The starting design was a helical minibinder of 93 residues, modelled with its first two helices lying against a bacterial carrier domain-containing protein.

Target sequence: MQDRIRAVMAQIFNVEAGSITADSSPETIERWDSLRHMQLVLAMEEEFGITFSDDDIPELLSLRAIEESIGQLAP

Starting design: SEKEEIEEGEKLSKREALRIRKQGAKLFLKILEEIEENGIDERIHENVLKEFAKWFSEVNKAIKKSKDGEIPVSELENITEKYASRILEILRQ

In silico complex, binder last:
Amino acid sequence: MQDRIRAVMAQIFNVEAGSITADSSPETIERWDSLRHMQLVLAMEEEFGITFSDDDIPELLSLRAIEESIGQLAP
Amino acid sequence: SEKEEIEEGEKLSKREALRIRKQGAKLFLKILEEIEENGIDERIHENVLKEFAKWFSEVNKAIKKSKDGEIPVSELENITEKYASRILEILRQ
């Protein structure tokens, strides 16, 4: 799961997957802005076959938070 | 004839509504990316993105509020038209 999450983040933010840590966030990834955040949300929904709730989307602000949310939503 | 009330009565499943949301969001984000690439004023880009986020939130609320198979097509169309109009106004500045 985590390697797949990193791959999506790397593609959306145009960074090396190996540079992404559990605490990577908009504060550590410069290209992680509001536009890329929504692109990331949609890409994760497609990759994992899930739908994030509107309440969760603003809180998906680290690899750790994203993995936790996907783990709760994935079949 | 009573054709207009039939249009008002069309309903969507949650799956169908989420597909429409996803397709619309992908198109809209692609447009925003193209605006960014063409060097449009960053404030205009930010304002358009804010209206997209409101559209996304209102669509999600409409889907969440309704039971499966009871989401009115007209409600999603009205929300989309509202925010499309606001975005066009921003872009005309």

The binder's Ala25, Leu29, Leu32, Phe52 and Phe56 covered a hydrophobic patch formed by the target's Leu35, Met38, Leu42 and Ile57. Around it, binder Arg21, Lys26 and Glu36 made salt bridges with target Glu45, Glu46 and Arg36, respectively. All structures and outcomes here were computed, and none was checked by experiment. Each candidate carried swaps in the template, the best binder up to that point.

## Candidate 1: F56V, K61Q

Binder Phe56 rested on target Met38 and Ile57, while Lys61 had no steady partner. The candidate ranked far lower and gave no reliable pose. Valine may have been too short to replace the ring, although the swaps were not separated.

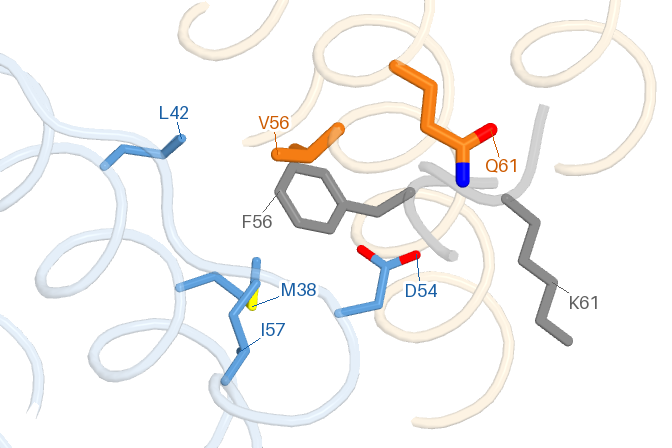
F56V and K61Q near target Met38, Leu42, Asp54 and Ile57, with old side chains gray, new ones orange and target residues blue. In every panel, a dashed line is a polar contact in that particular model; the discussion ignores those that don't recur across predictions.

## Candidate 2: K26W, L32A

Binder Lys26 paired with target Glu46, and Leu32 lay against target Leu35. Predicted binding improved, making this the template. Trp26 spread over target Gln39 and Leu42 and hydrogen-bonded to Glu46, while Ala32 only grazed Leu35. The indole probably buried more surface while keeping a polar link to the acid.

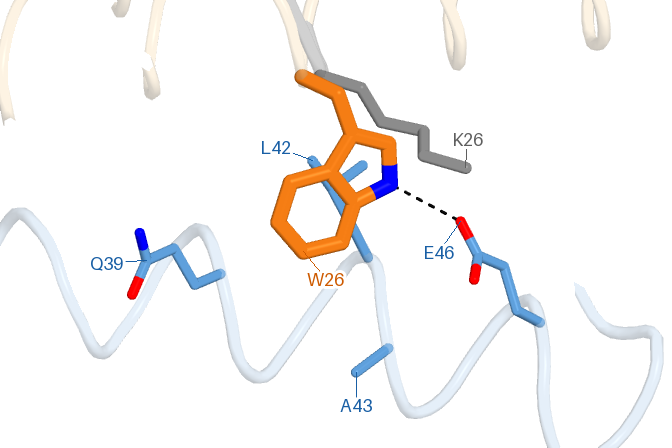
K26W beside target Gln39, Leu42, Ala43 and Glu46.

## Candidate 3: L18F, K22R

Binder Leu18 brushed target Thr51, and Lys22 leaned on target Glu46. Together the swaps were predicted to impair binding severely. No dependable pose emerged to show why.

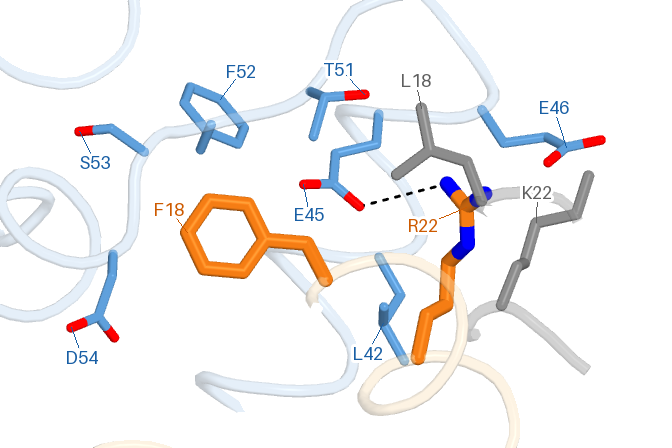
K22R and L18F near target Glu45, Glu46 and Thr51.

## Candidate 4: L18F, S57Y

Binder Leu18 and Ser57 lightly touched target Thr51 and Asp54, respectively. This pair ranked far below the template. The complex could not be modelled with confidence, leaving the cause open.

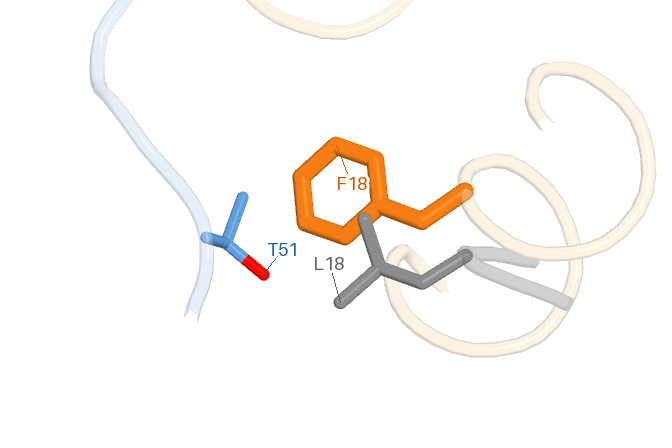
L18F beside target Thr51.

## Candidate 5: L18F, L49F

Binder Leu18 skimmed target Thr51, and Leu49 sat on target Leu35. Predicted binding was reduced. Phe18 packed on Thr51, and Phe49 on target Ser34, Leu35 and Met38, but binder Lys22 lost Glu46 and Leu29 lost Leu35. The rings may have gained their contacts at the expense of others.

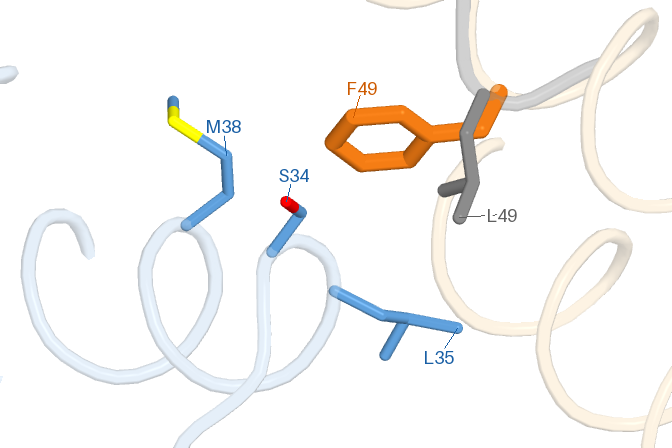
L49F beside target Ser34, Leu35 and Met38.

## Candidate 6: L29W, E36F, L49T

Binder Leu29 nestled among target Leu35, Met38 and Gln39, and Leu49 also met Leu35. Binder Glu36 paired with target Arg36, close to the like-charged Asp33. The combination was predicted to be very harmful and had no trustworthy pose. Tryptophan may have crowded the center, though the lost salt bridge or smaller threonine could also have mattered.

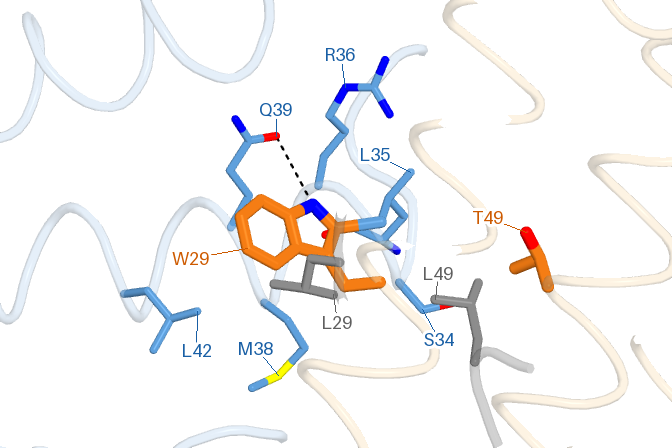
L29W and L49T near target Ser34, Leu35, Met38 and Gln39.

## Candidate 7: K22R, H45F, I71V

Binder Lys22 lay on target Glu46, His45 scarcely reached target Leu35, and Ile71, in a loop, had no steady contact. The candidate ranked higher and became the template. Arg22 kept Glu46 and added a salt bridge to target Glu45, Phe45 packed on Leu35, and Val71 stayed clear. Both new contacts were chemically well matched, but K22R had also appeared in candidate 3, so arginine alone did not ensure a gain.

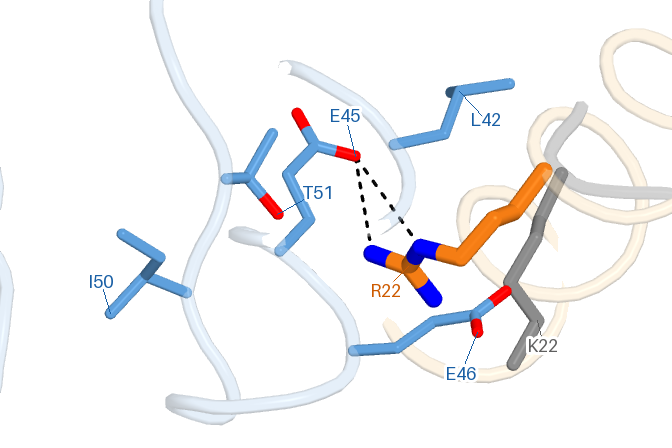
K22R near target Leu42, Glu45 and Glu46.

## Candidate 8: A32L, L49F

Binder Ala32 and Leu49 now only grazed target Leu35 and Ser34, respectively. The swaps were predicted to improve binding, and both were carried forward. Phe49 covered target Ser34 and Met38, the restored Leu32 remained marginal, and binder Leu29 regained Leu35. Fuller hydrophobic coverage plausibly outweighed a lost salt bridge between binder Glu33 and target Arg36. Given candidate 5, the value of Phe49 seemed to depend on the accompanying residues.

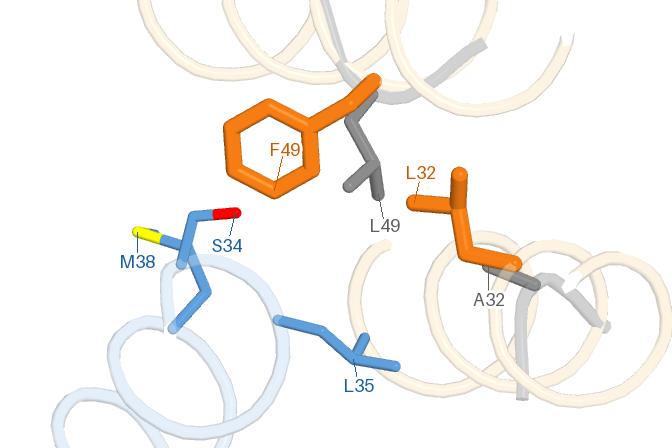
L49F and A32L near target Ser34, Leu35 and Met38.

## Candidate 9: L18T, E36L, S57N

Binder Leu18 packed on target Thr51, Glu36 bridged to target Arg36, and Ser57 brushed target Asp54. The candidate ranked lower. Thr18 and Asn57 kept similar contacts, but Leu36 hardly reached target Leu35 and Arg36, and binder Trp26 lost its hydrogen bond. New salt bridges from binder Arg22 and Glu33 apparently did not compensate.

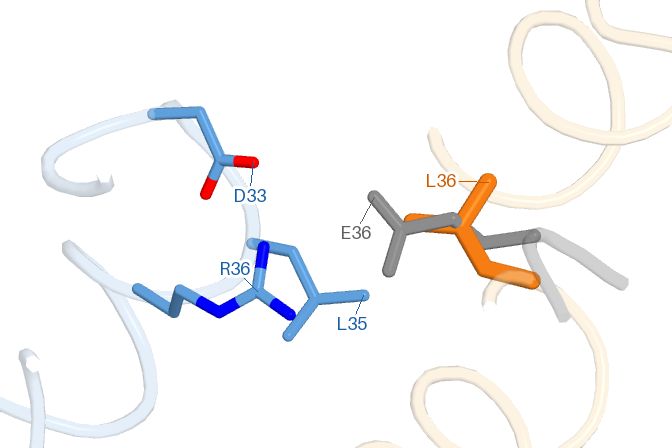
E36L near target Asp33, Leu35 and Arg36.

## Candidate 10: L32Q, F52N, S57A

Binder Phe52 pressed on target Met38, while Leu32 and Ser57 sat at the fringes of target Leu35 and Asp54. Predicted binding fell sharply, with no credible pose. Placing polar amides against a greasy patch, especially at the cost of Phe52, was the likeliest cause.

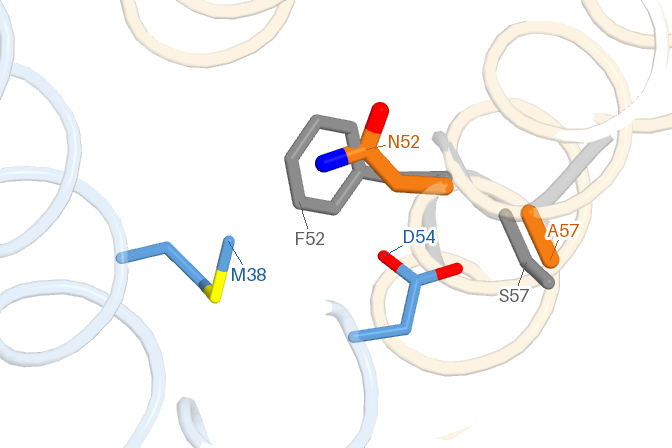
F52N and S57A near target Met38 and Asp54, with the variant laid onto the earlier design's pose.

## Candidate 11: W26K, L32Y, S57T

Binder Trp26 covered target Gln39, Leu42 and Ala43 and hydrogen-bonded to Glu46. Binder Leu32 and Ser57 just reached target Leu35 and Asp54. This set ranked much lower, and its placement was uncertain. Losing the indole fitted the lesson of candidate 2, though neither comparison isolated it.

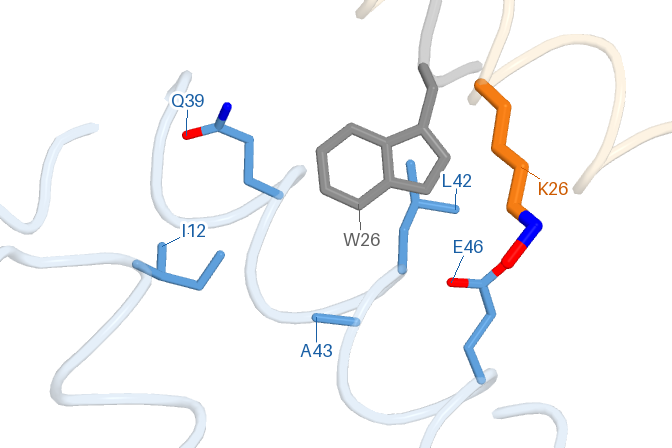
W26K near target Gln39, Leu42, Ala43 and Glu46.

## Candidate 12: A25L, E33I, F52K

Binder Ala25 sat against target Leu42, Glu33 hydrogen-bonded to target Gln39, and Phe52 lay on target Met38. The swaps were predicted to impair binding greatly, and no convincing pose remained. Crowding at position 25, a lost hydrogen bond or a charge against methionine could each have contributed.

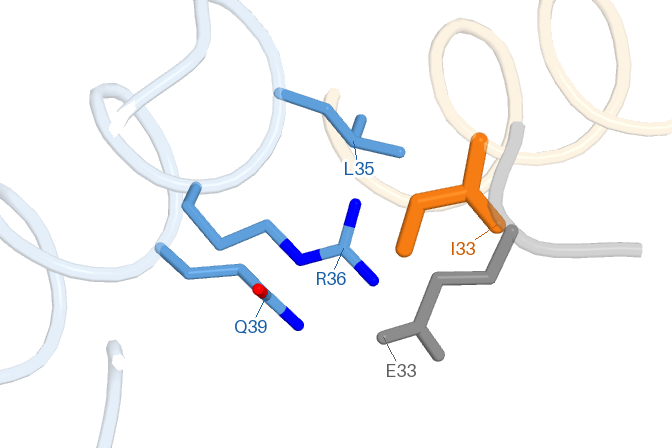
E33I near target Leu35, Arg36 and Gln39.

## Candidate 13: L18F, F28L, K64R

Binder Leu18 rested on target Thr51, while Phe28 and Lys64 had no lasting target contact. The trio was predicted to be helpful and became the template. Phe18 stayed on Thr51, Leu28 remained off the interface, and Arg64 hydrogen-bonded to the backbone of target Phe52. That bond was a plausible source of the gain, since L18F had previously appeared only in lower-ranking candidates.

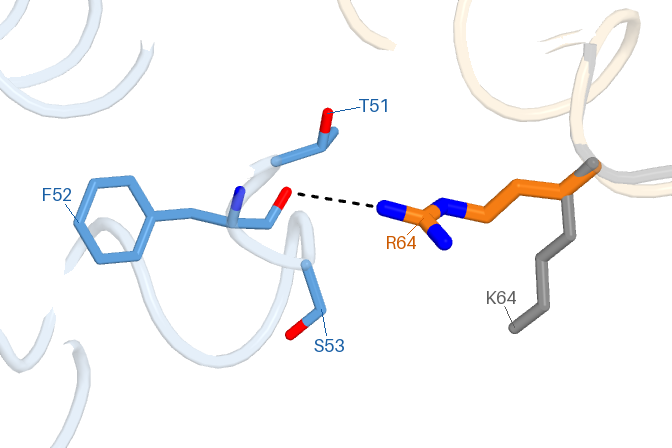
K64R near target Thr51, Phe52 and Ser53.

## Candidate 14: S57Y, D68G

Binder Ser57 skirted target Asp54, and the loop residue Asp68 had no steady partner. Predicted binding was essentially unchanged, so the template stood. Tyr57 packed on Asp54 and binder Arg22 reached target Leu42, while Gly68 stayed clear. A ring against an exposed acid probably offered little.

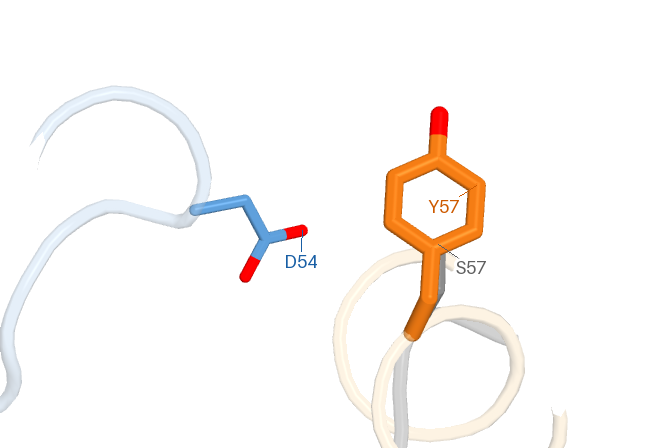
S57Y beside target Asp54.

## Candidate 15: R22A, E36K

Binder Arg22 formed a salt bridge with target Glu45, and Glu36 formed one with target Arg36, near Asp33. The pair was predicted to be harmful. Lys36 switched to Asp33, but Ala22 merely grazed target Leu42. Binder Glu33 traded target Gln39 for Arg36, and Phe56 lost target Ile57. The new charge pairs seemingly could not offset these losses.

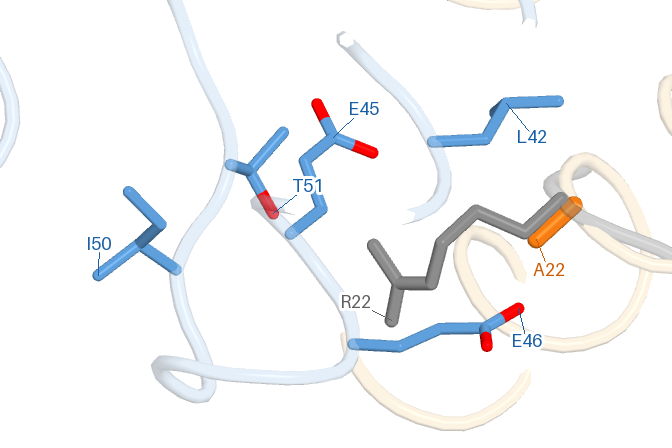
R22A near target Leu42, Glu45 and Glu46.

## Candidate 16: N38A, S57Y, K65S

Of binder Asn38, Ser57 and Lys65, only the serine met the target, lightly, at Asp54. The candidate ranked about level with the template and was not kept. Tyr57 again packed on Asp54 without evident benefit, and the other two positions stayed out of contact.

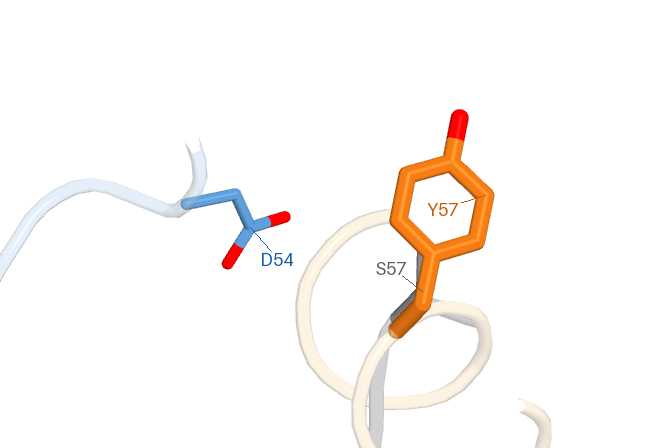
S57Y next to target Asp54.

## Candidate 17: E2V, G24V, E89S

Binder Glu2, Gly24 and Glu89 all lacked steady target contacts. Their swaps were predicted to be harmless but brought no gain, and the template stayed. The new residues also made no steady contacts, which probably explained the indifference.

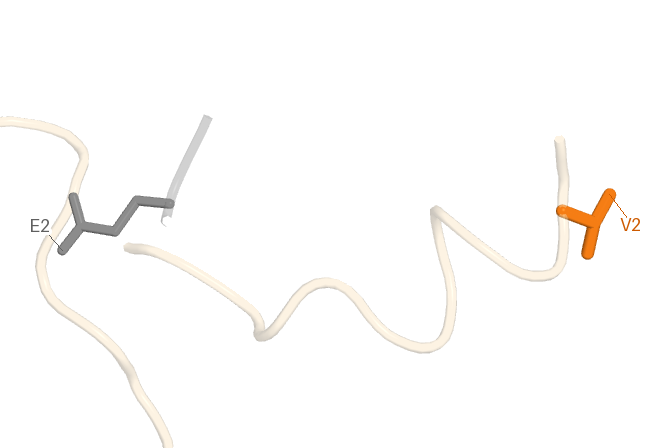
E2V, with the old binder laid onto the new pose and no target residue close enough to draw.

## What the target favored

Candidate 13 was the best overall, ranking far above the start with a confidently predicted interface. It carried L18F, K22R, K26W, F28L, H45F, L49F, K64R and I71V.

Final design: SEKEEIEEGEKLSKREAFRIRRQGAWLLLKILEEIEENGIDERIFENVFKEFAKWFSEVNKAIRKSKDGEVPVSELENITEKYASRILEILRQ

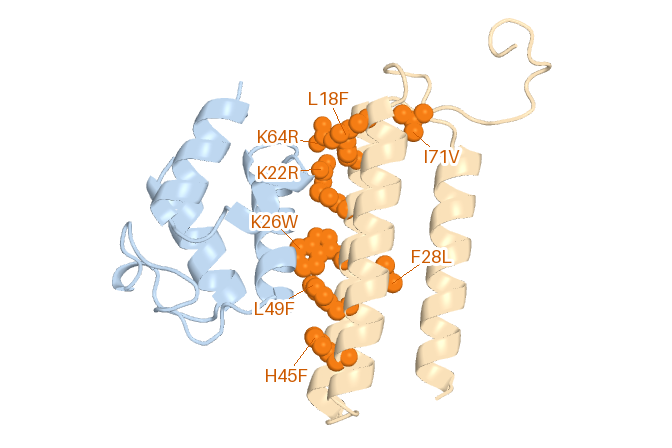
The final complex, with the target pale blue, the binder pale orange and side chains changed from the start as orange spheres.

The predictions favored hydrophobic cover for target Leu35, Met38, Leu42 and Ile57, supplied by binder Leu29 and phenylalanines at 45, 49, 52 and 56. Beside these, a small Ala25 and a broad, hydrogen-bonding Trp26 shared target Leu42.

At the rim, they favored complementary polar groups: binder Arg21 and Arg22 for target Glu45, Glu33 for target Gln39, Glu36 for target Arg36, Asn60 for target Asp54, and Arg64 for the backbone of target Phe52.

Because swaps came in groups, individual preferences remained inferences. The predictions argued against polar residues at binder position 52, shrinking 26 or 56, enlarging 25 or 29, and giving up the salt bridges at 22 and 36. Extra bulk at 57 offered no predicted advantage.